The starting design is an 82-residue helical minibinder against an Actinomycetes protein containing a type I restriction-modification DNA specificity domain.

Target: MSVLETLDFQPMLITDVFESMTASKAWYDKSKLCLSGVPVFPFVSRTKASNGVDSFCPRQDKAPEAGNAMTIGLDTQTIGYQPVPFYTSQNIQVLRHVRLNESNALVLSSLIQEQMGKFSWGGNGATLGRLKKTRIMVPALTAADGTIEADWDGMDRLGAELLDQVVTQTHSARETRLADDDTLPELRFEPMLIDELFIQHRGKQATRSDSGKTPYVVAASRHNSQVGFVDEQPLFPGKWLAMVNTGAGGVGYCTYQPVPFWGSNNVTALEPRYADASESALMFLAGCVRLQTFGKFSYGNIANMRRLGRTRIMVPVITNAEGEDVVDWEGMSAYGHALRVRVERAITPVLGSLS

Starting design: MKRFERKQFRRALSEGPERKIYEKMKRGEPVTLQEYLQFSYMVDLLEQAINEAQEEGEEISEEDLELLADLQDLILDVAERF

Co-folded model of the target and the binder:
Amino acid sequence: MSVLETLDFQPMLITDVFESMTASKAWYDKSKLCLSGVPVFPFVSRTKASNGVDSFCPRQDKAPEAGNAMTIGLDTQTIGYQPVPFYTSQNIQVLRHVRLNESNALVLSSLIQEQMGKFSWGGNGATLGRLKKTRIMVPALTAADGTIEADWDGMDRLGAELLDQVVTQTHSARETRLADDDTLPELRFEPMLIDELFIQHRGKQATRSDSGKTPYVVAASRHNSQVGFVDEQPLFPGKWLAMVNTGAGGVGYCTYQPVPFWGSNNVTALEPRYADASESALMFLAGCVRLQTFGKFSYGNIANMRRLGRTRIMVPVITNAEGEDVVDWEGMSAYGHALRVRVERAITPVLGSLS
Amino acid sequence: MKRFERKQFRRALSEGPERKIYEKMKRGEPVTLQEYLQFSYMVDLLEQAINEAQEEGEEISEEDLELLADLQDLILDVAERF
């Protein structure tokens, strides 16, 4: 029986599901945004693309809205989930609840969007008054006192099931840039699931061999996780990542494997969904994975493939021509190249004087 | 990365542009996401250079292996707290 079939849907006002629905405190006319600085904050407008995200901007003089909110554009009836702090245009409602998360937001976005599609506005768009009177069919429970309350646990389970079913493969179309610059590119980071970037493959135990030629990658946080060789055909191609998924002291350690290898049963190989990913980009992503996974799993929170796939890591993104945020593969490649050049230039005068 | 002199990596850590990040990490002070990833990538470059030298038959000093291990422990300790 699917999670959906286990839930009791009842009509509730949007304002009864959420703890608050308020106008954004961090709004600007887009033309008046300060553009000096790193554009790390989503600017949410009435566009339907990218969960309402029109563009990105630097920090403004108003504090941004806190993340973990849903946004509704009154003019366009656009609904989005904003996981990180953000700014908005005028006429954006911000909806908050202490239980809101990325899983149940997927459910709530769909349910609100379904009801919003039923409005007839006579050319006026969604008014705040109409929004305050809008009921959505939402998973609900009857409390002991007879009141109807949103079933947040049910929405968590449904959202988790839906996220498990979503496979997102992102291909960026970008012009090739000349990568001979030691100036570090500006990168914009967004949370993405490991399963959105990689396909996971479990390793298998094998016996080391002095005569073997296939690198053996194991649960070790040293020497690129390699502890010798096996006399087997490689289990995995090169240019993948390897992550320690079990074993004492190393869970979450992630390395780039340049050549075909054999991963032990304590290793999960991460196949990049983007086939043309560069070594520099994959080495960068290994750091991103380590940052969010190393030391984060324990006996009570084991790093199985399902949990690893649902782990969010902060990765560079760029907006494509369709207005969608996709992984910034070229940006990571340029960043890695610039770091190499910068380090080499930092020490080259000394080398030049000695050679 | 073809060749990366380990002596110069030590010098970059003491005199180069990444010194401030390294010192923050050693003192247990917070670093930003980009500062962490910048430094972590440079440690990965050092490991890559050492691995390439070993594959070419070069003996790597115990001191250099200890430096790599110390830097790897440092970035992992920071990731754990992040």

The binder's third helix lays Leu33, Leu37 and Tyr41 across a hydrophobic target surface that includes Phe189, Phe284, Leu291 and Leu339. Its fourth helix reaches target Arg222 and Phe294. All structures and binding effects here come from computational prediction, not laboratory measurement. Each trial alters the reference, meaning the best binder so far, and is compared with it.

Trial 1 changes arginine 11, which grazes target Val350, to glutamine. Predicted binding is essentially unchanged. The pose shifts and Gln11 brushes target Thr170, suggesting that the arginine contributes little.

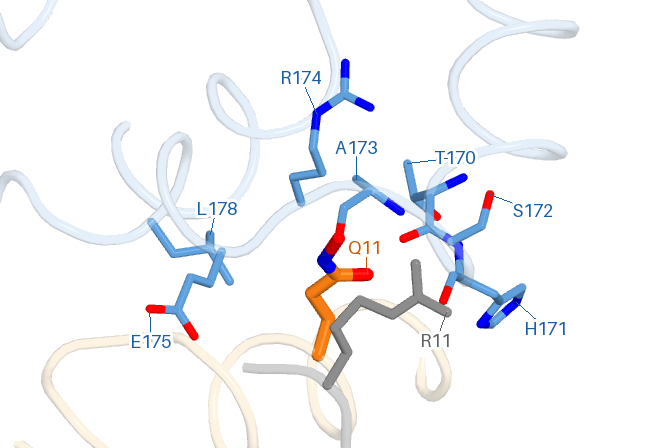
Arginine 11 (gray) to glutamine (orange), with target residues including Thr170 and Arg174 in blue. In every panel, a dashed line is a polar contact in that particular model; the text counts only contacts that most of the models share.

Trial 2 changes phenylalanine 4, which has no steady contact, to serine, and aspartate 44, which forms a salt bridge with target Arg290, to glycine. The pair is predicted to impair binding. No reliable pose emerges. Losing the bridge and putting flexible glycine in a helix are plausible causes, but neither substitution is tested alone.

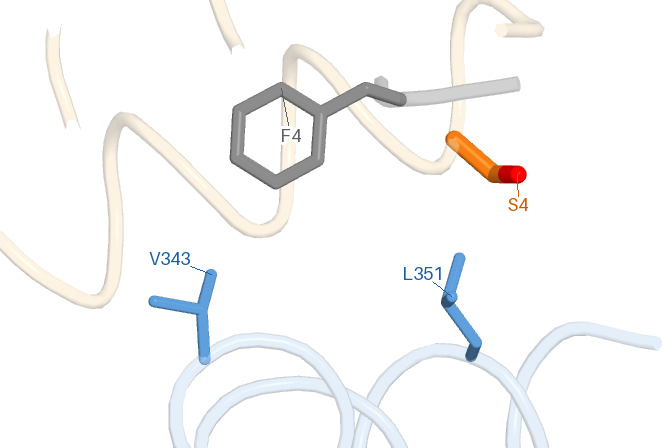
Phenylalanine 4 to serine, overlaid on the reference pose with target Val343 and Leu351.

Trial 3 takes glutamine 48, hydrogen-bonded to target Glu279 and Arg340, to glutamate. Modelled binding holds level. Glu48 forms a salt bridge with Arg340 but sits near the negative Glu279, so attraction and repulsion may cancel.

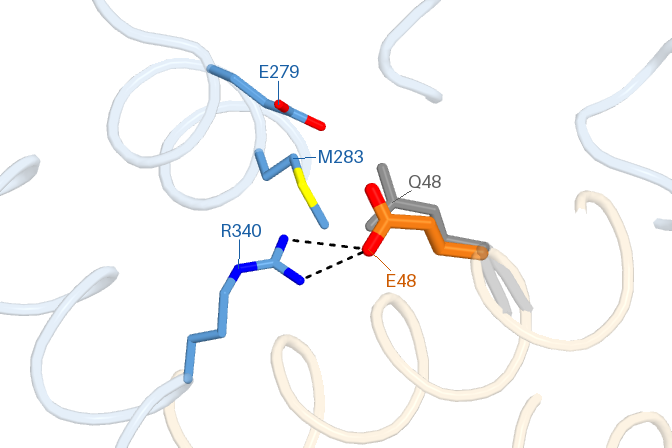
Glutamine 48 to glutamate, with target Glu279, Met283 and Arg340.

Trial 4 changes alanine 79 to tyrosine. The alanine rests against target Leu291, and its backbone hydrogen-bonds to target Lys296. This is predicted to impair binding. The variant cannot be placed with confidence, perhaps because a large, rigid ring does not fit here.

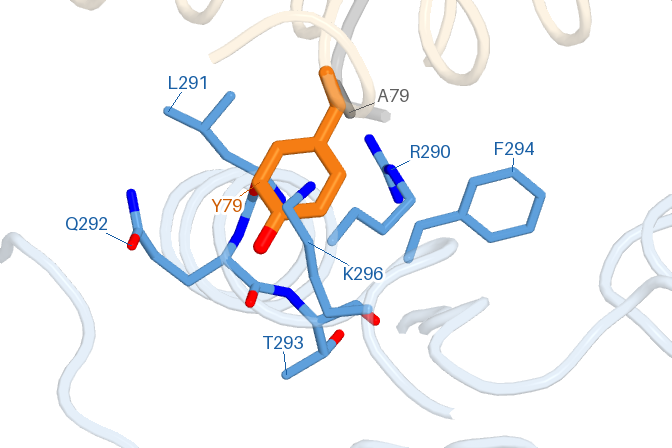
Alanine 79 to tyrosine, overlaid on the reference pose with target Leu291, Phe294 and Lys296.

Trial 5 combines leucine 45 to asparagine with phenylalanine 82 to leucine. The original residues lie against target Arg340 and Leu291, respectively. Together the substitutions are predicted to impair binding. There is no dependable pose to inspect, though lost nonpolar surface at either position could be responsible.

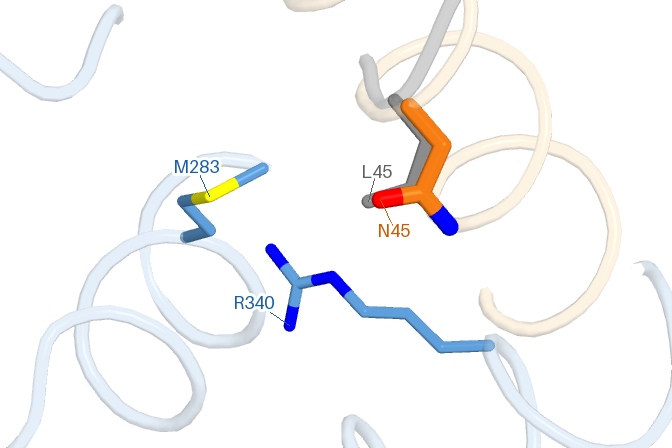
Leucine 45 to asparagine, overlaid on the reference pose with target Met283 and Arg340.

Trial 6 changes alanine 79, beside target Leu291 and Lys296, to methionine. Predicted binding stays about the same. Met79 reaches target Tyr253, Arg290, Leu291 and Phe294, but the pose shifts and binder Glu80 leaves target Gly295. A flexible chain seems to fit where tyrosine does not, with gains offset by losses.

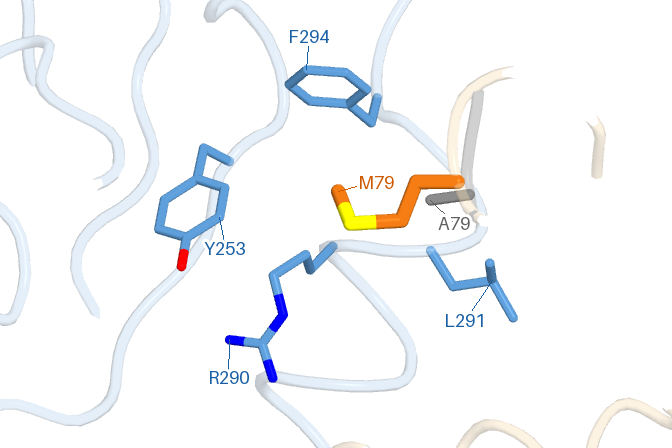
Alanine 79 to methionine, with target Tyr253, Arg290, Leu291 and Phe294.

Trial 7 changes methionine 42, which contacts target Val343, to valine. The substitution is predicted to improve binding and joins the reference. Val42 only skims target Leu339, so the contacts do not explain the gain.

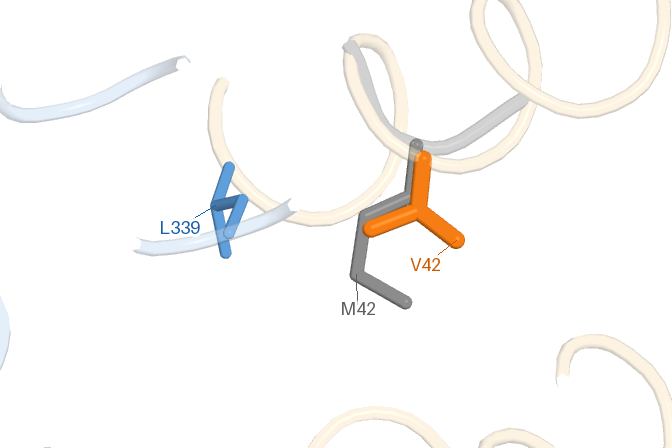
Methionine 42 to valine, with target Leu339.

Trial 8 changes glutamate 15, in faint contact with target Glu175 and Thr176, to alanine. The computed effect on binding is neutral. The pose shifts and Ala15 has no consistent partner, suggesting a peripheral position.

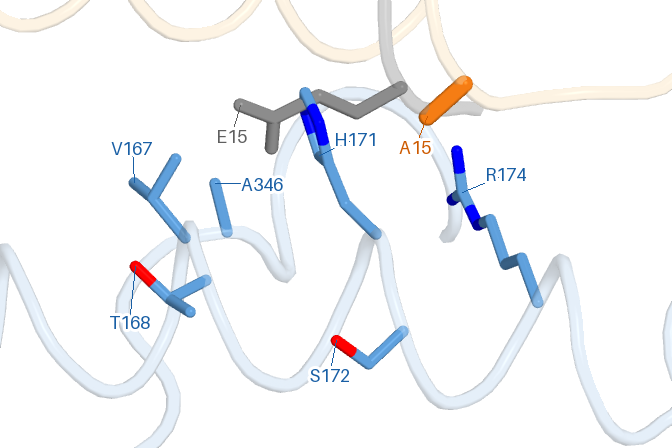
Glutamate 15 to alanine, with target His171, Arg174 and Ala346.

Trial 9 changes glutamine 8, now resting on target Val343, to methionine. Binding is predicted to remain similar. In a shifted pose, Met8 merely grazes target Ile347, probably burying too little surface to help.

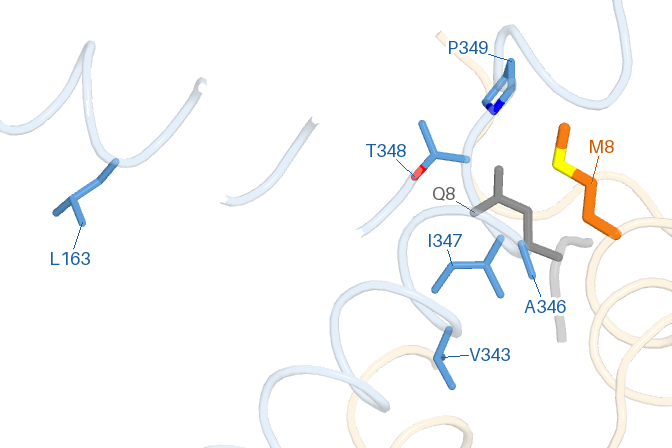
Glutamine 8 to methionine, with target Val343, Ala346 and Ile347.

Trial 10 takes alanine 69, which just reaches target Arg222, to tryptophan. This is predicted to improve binding, and the reference now carries Val42 and Trp69. The indole lies against Arg222. Aromatic faces pair well with arginine's flat, positive group, which may explain the benefit.

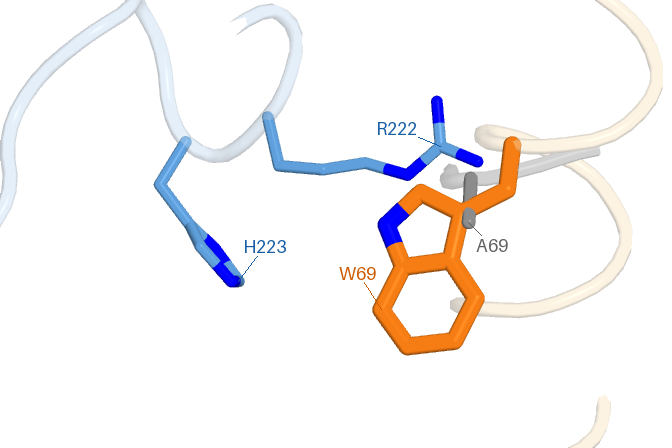
Alanine 69 to tryptophan, with target Arg222 and His223.

Trial 11 pairs arginine 11 to leucine with alanine 79 to valine. In this reference, they touch target Ala346 and Leu291, respectively. Predicted binding hardly moves. Leu11 meets target Ile347, and Val79 adds target Phe294. Binder Met1, Phe4 and Tyr36 gain contacts while Phe9 and Leu33 lose some, apparently an even trade.

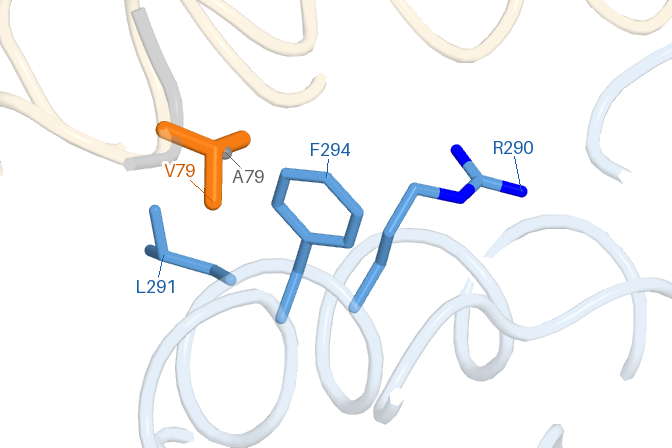
Alanine 79 to valine, with target Arg290, Leu291 and Phe294.

Trial 12 changes tyrosine 41 to histidine. The tyrosine hydrogen-bonds to the side chain and backbone of target Ser280 and nestles among Met283, Phe284, Gly336 and Leu339. The substitution is predicted to impair binding. His41 keeps the other neighbours but loses Ser280, while binder Pro17 picks up target Asp181. The shorter ring probably cannot replace tyrosine's hydroxyl.

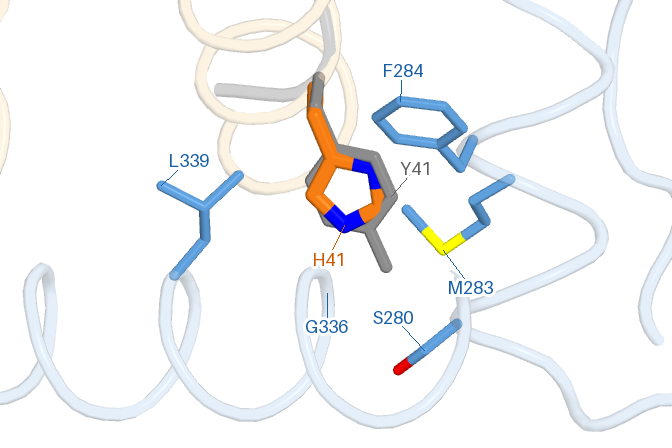
Tyrosine 41 to histidine, with target Ser280, Met283, Phe284 and Leu339.

Trial 13 changes arginine 11, against target Ala346, to lysine. No real change in binding is predicted. Lys11 contacts target Ile347, the pose shifts, and binder Leu45 loses target Met283. As with glutamine and leucine, this position looks tolerant.

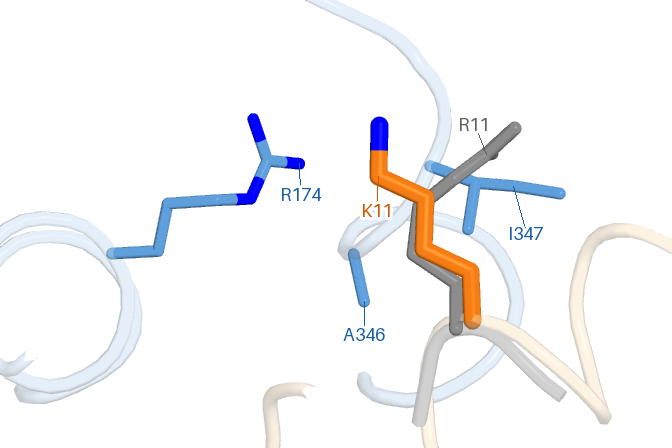
Arginine 11 to lysine, with target Arg174, Ala346 and Ile347.

Trial 14 changes glutamine 38, which lies against target Leu184 and Leu339, to leucine. This is predicted to impair binding severely. Leu38 retains only Leu339. Binder Val42 gains contact with that residue too, but binder Pro17 loses target Arg342. Glutamine's reach and polar tip may matter, although the contacts do not fully explain so large a drop.

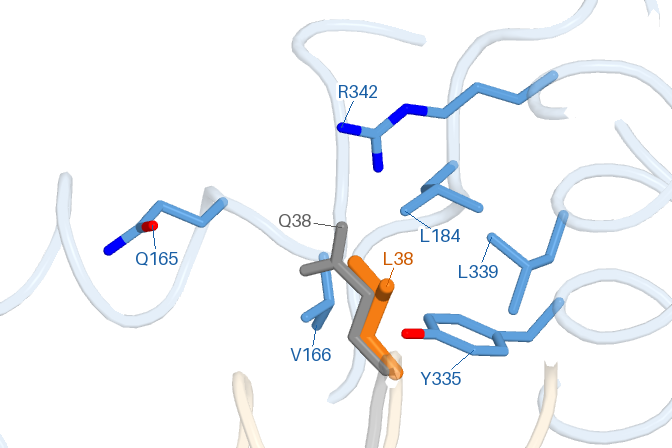
Glutamine 38 to leucine, with target Leu184, Tyr335 and Leu339.

Trial 15 combines glycine 16 to leucine with glutamine 54 to glutamate. Neither original residue has a steady target partner. The pair is predicted to improve binding greatly, and both are kept. Leu16 covers target Arg342, Val343 and Ala346, whereas Glu54 only brushes target His223. Binder Ala12 and Leu45 gain packing, Phe9 and Glu47 lose some, and Tyr41 loses its hydrogen bond to the target Ser280 side chain. Burial of Leu16 is a plausible explanation, but the two substitutions are not separated.

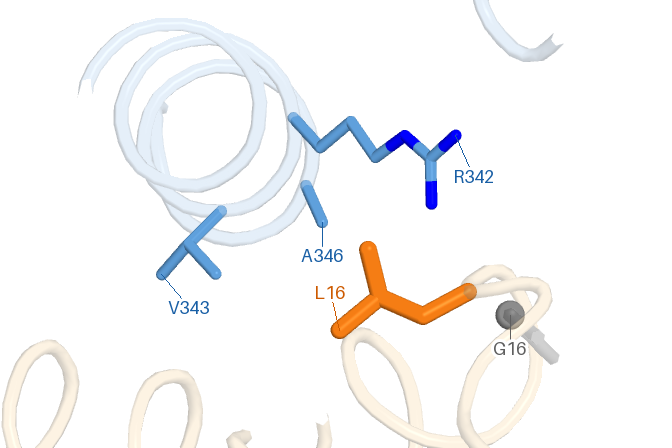
Glycine 16 to leucine, with target Arg342, Val343 and Ala346.

The best design overall carries Leu16, Val42, Glu54 and Trp69. Its interface is confidently modelled, and it is predicted to bind far better than the start.

Final design: MKRFERKQFRRALSELPERKIYEKMKRGEPVTLQEYLQFSYVVDLLEQAINEAEEEGEEISEEDLELLWDLQDLILDVAERF

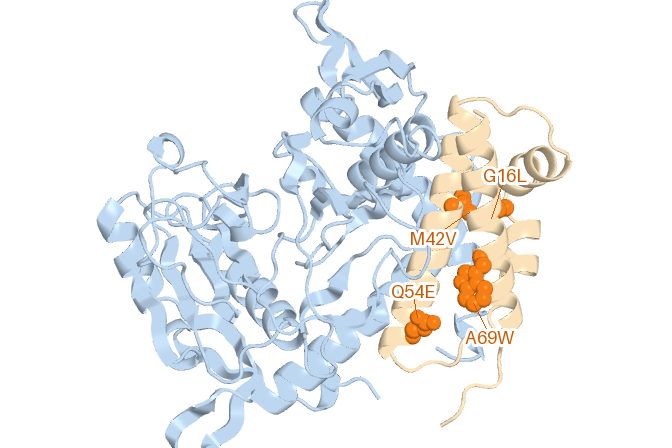
The final complex, with the target pale blue, the binder pale orange and the substituted side chains as orange spheres.

For this target, the predictions favor a central helix with hydrophobic binder residues at 33, 37 and 45, valine over methionine at 42, and side chains that both pack and hydrogen-bond at 38 and 41. In the final model, Gln38 bonds to target Tyr335 and Tyr41 to the backbone of target Ser280. Around that core, acidic binder residues 18, 44 and 73 pair with target Arg342, Arg290 and Arg222, respectively. The predictions also favor a large aromatic at 69 and leucine at 16, tested only alongside Glu54.

They argue against leucine at 38, histidine at 41 and tyrosine at 79, and against Ser4 with Gly44 or Asn45 with Leu82. The substitutions tried at binder positions 8, 11, 15 and 48 are tolerated but bring no predicted gain.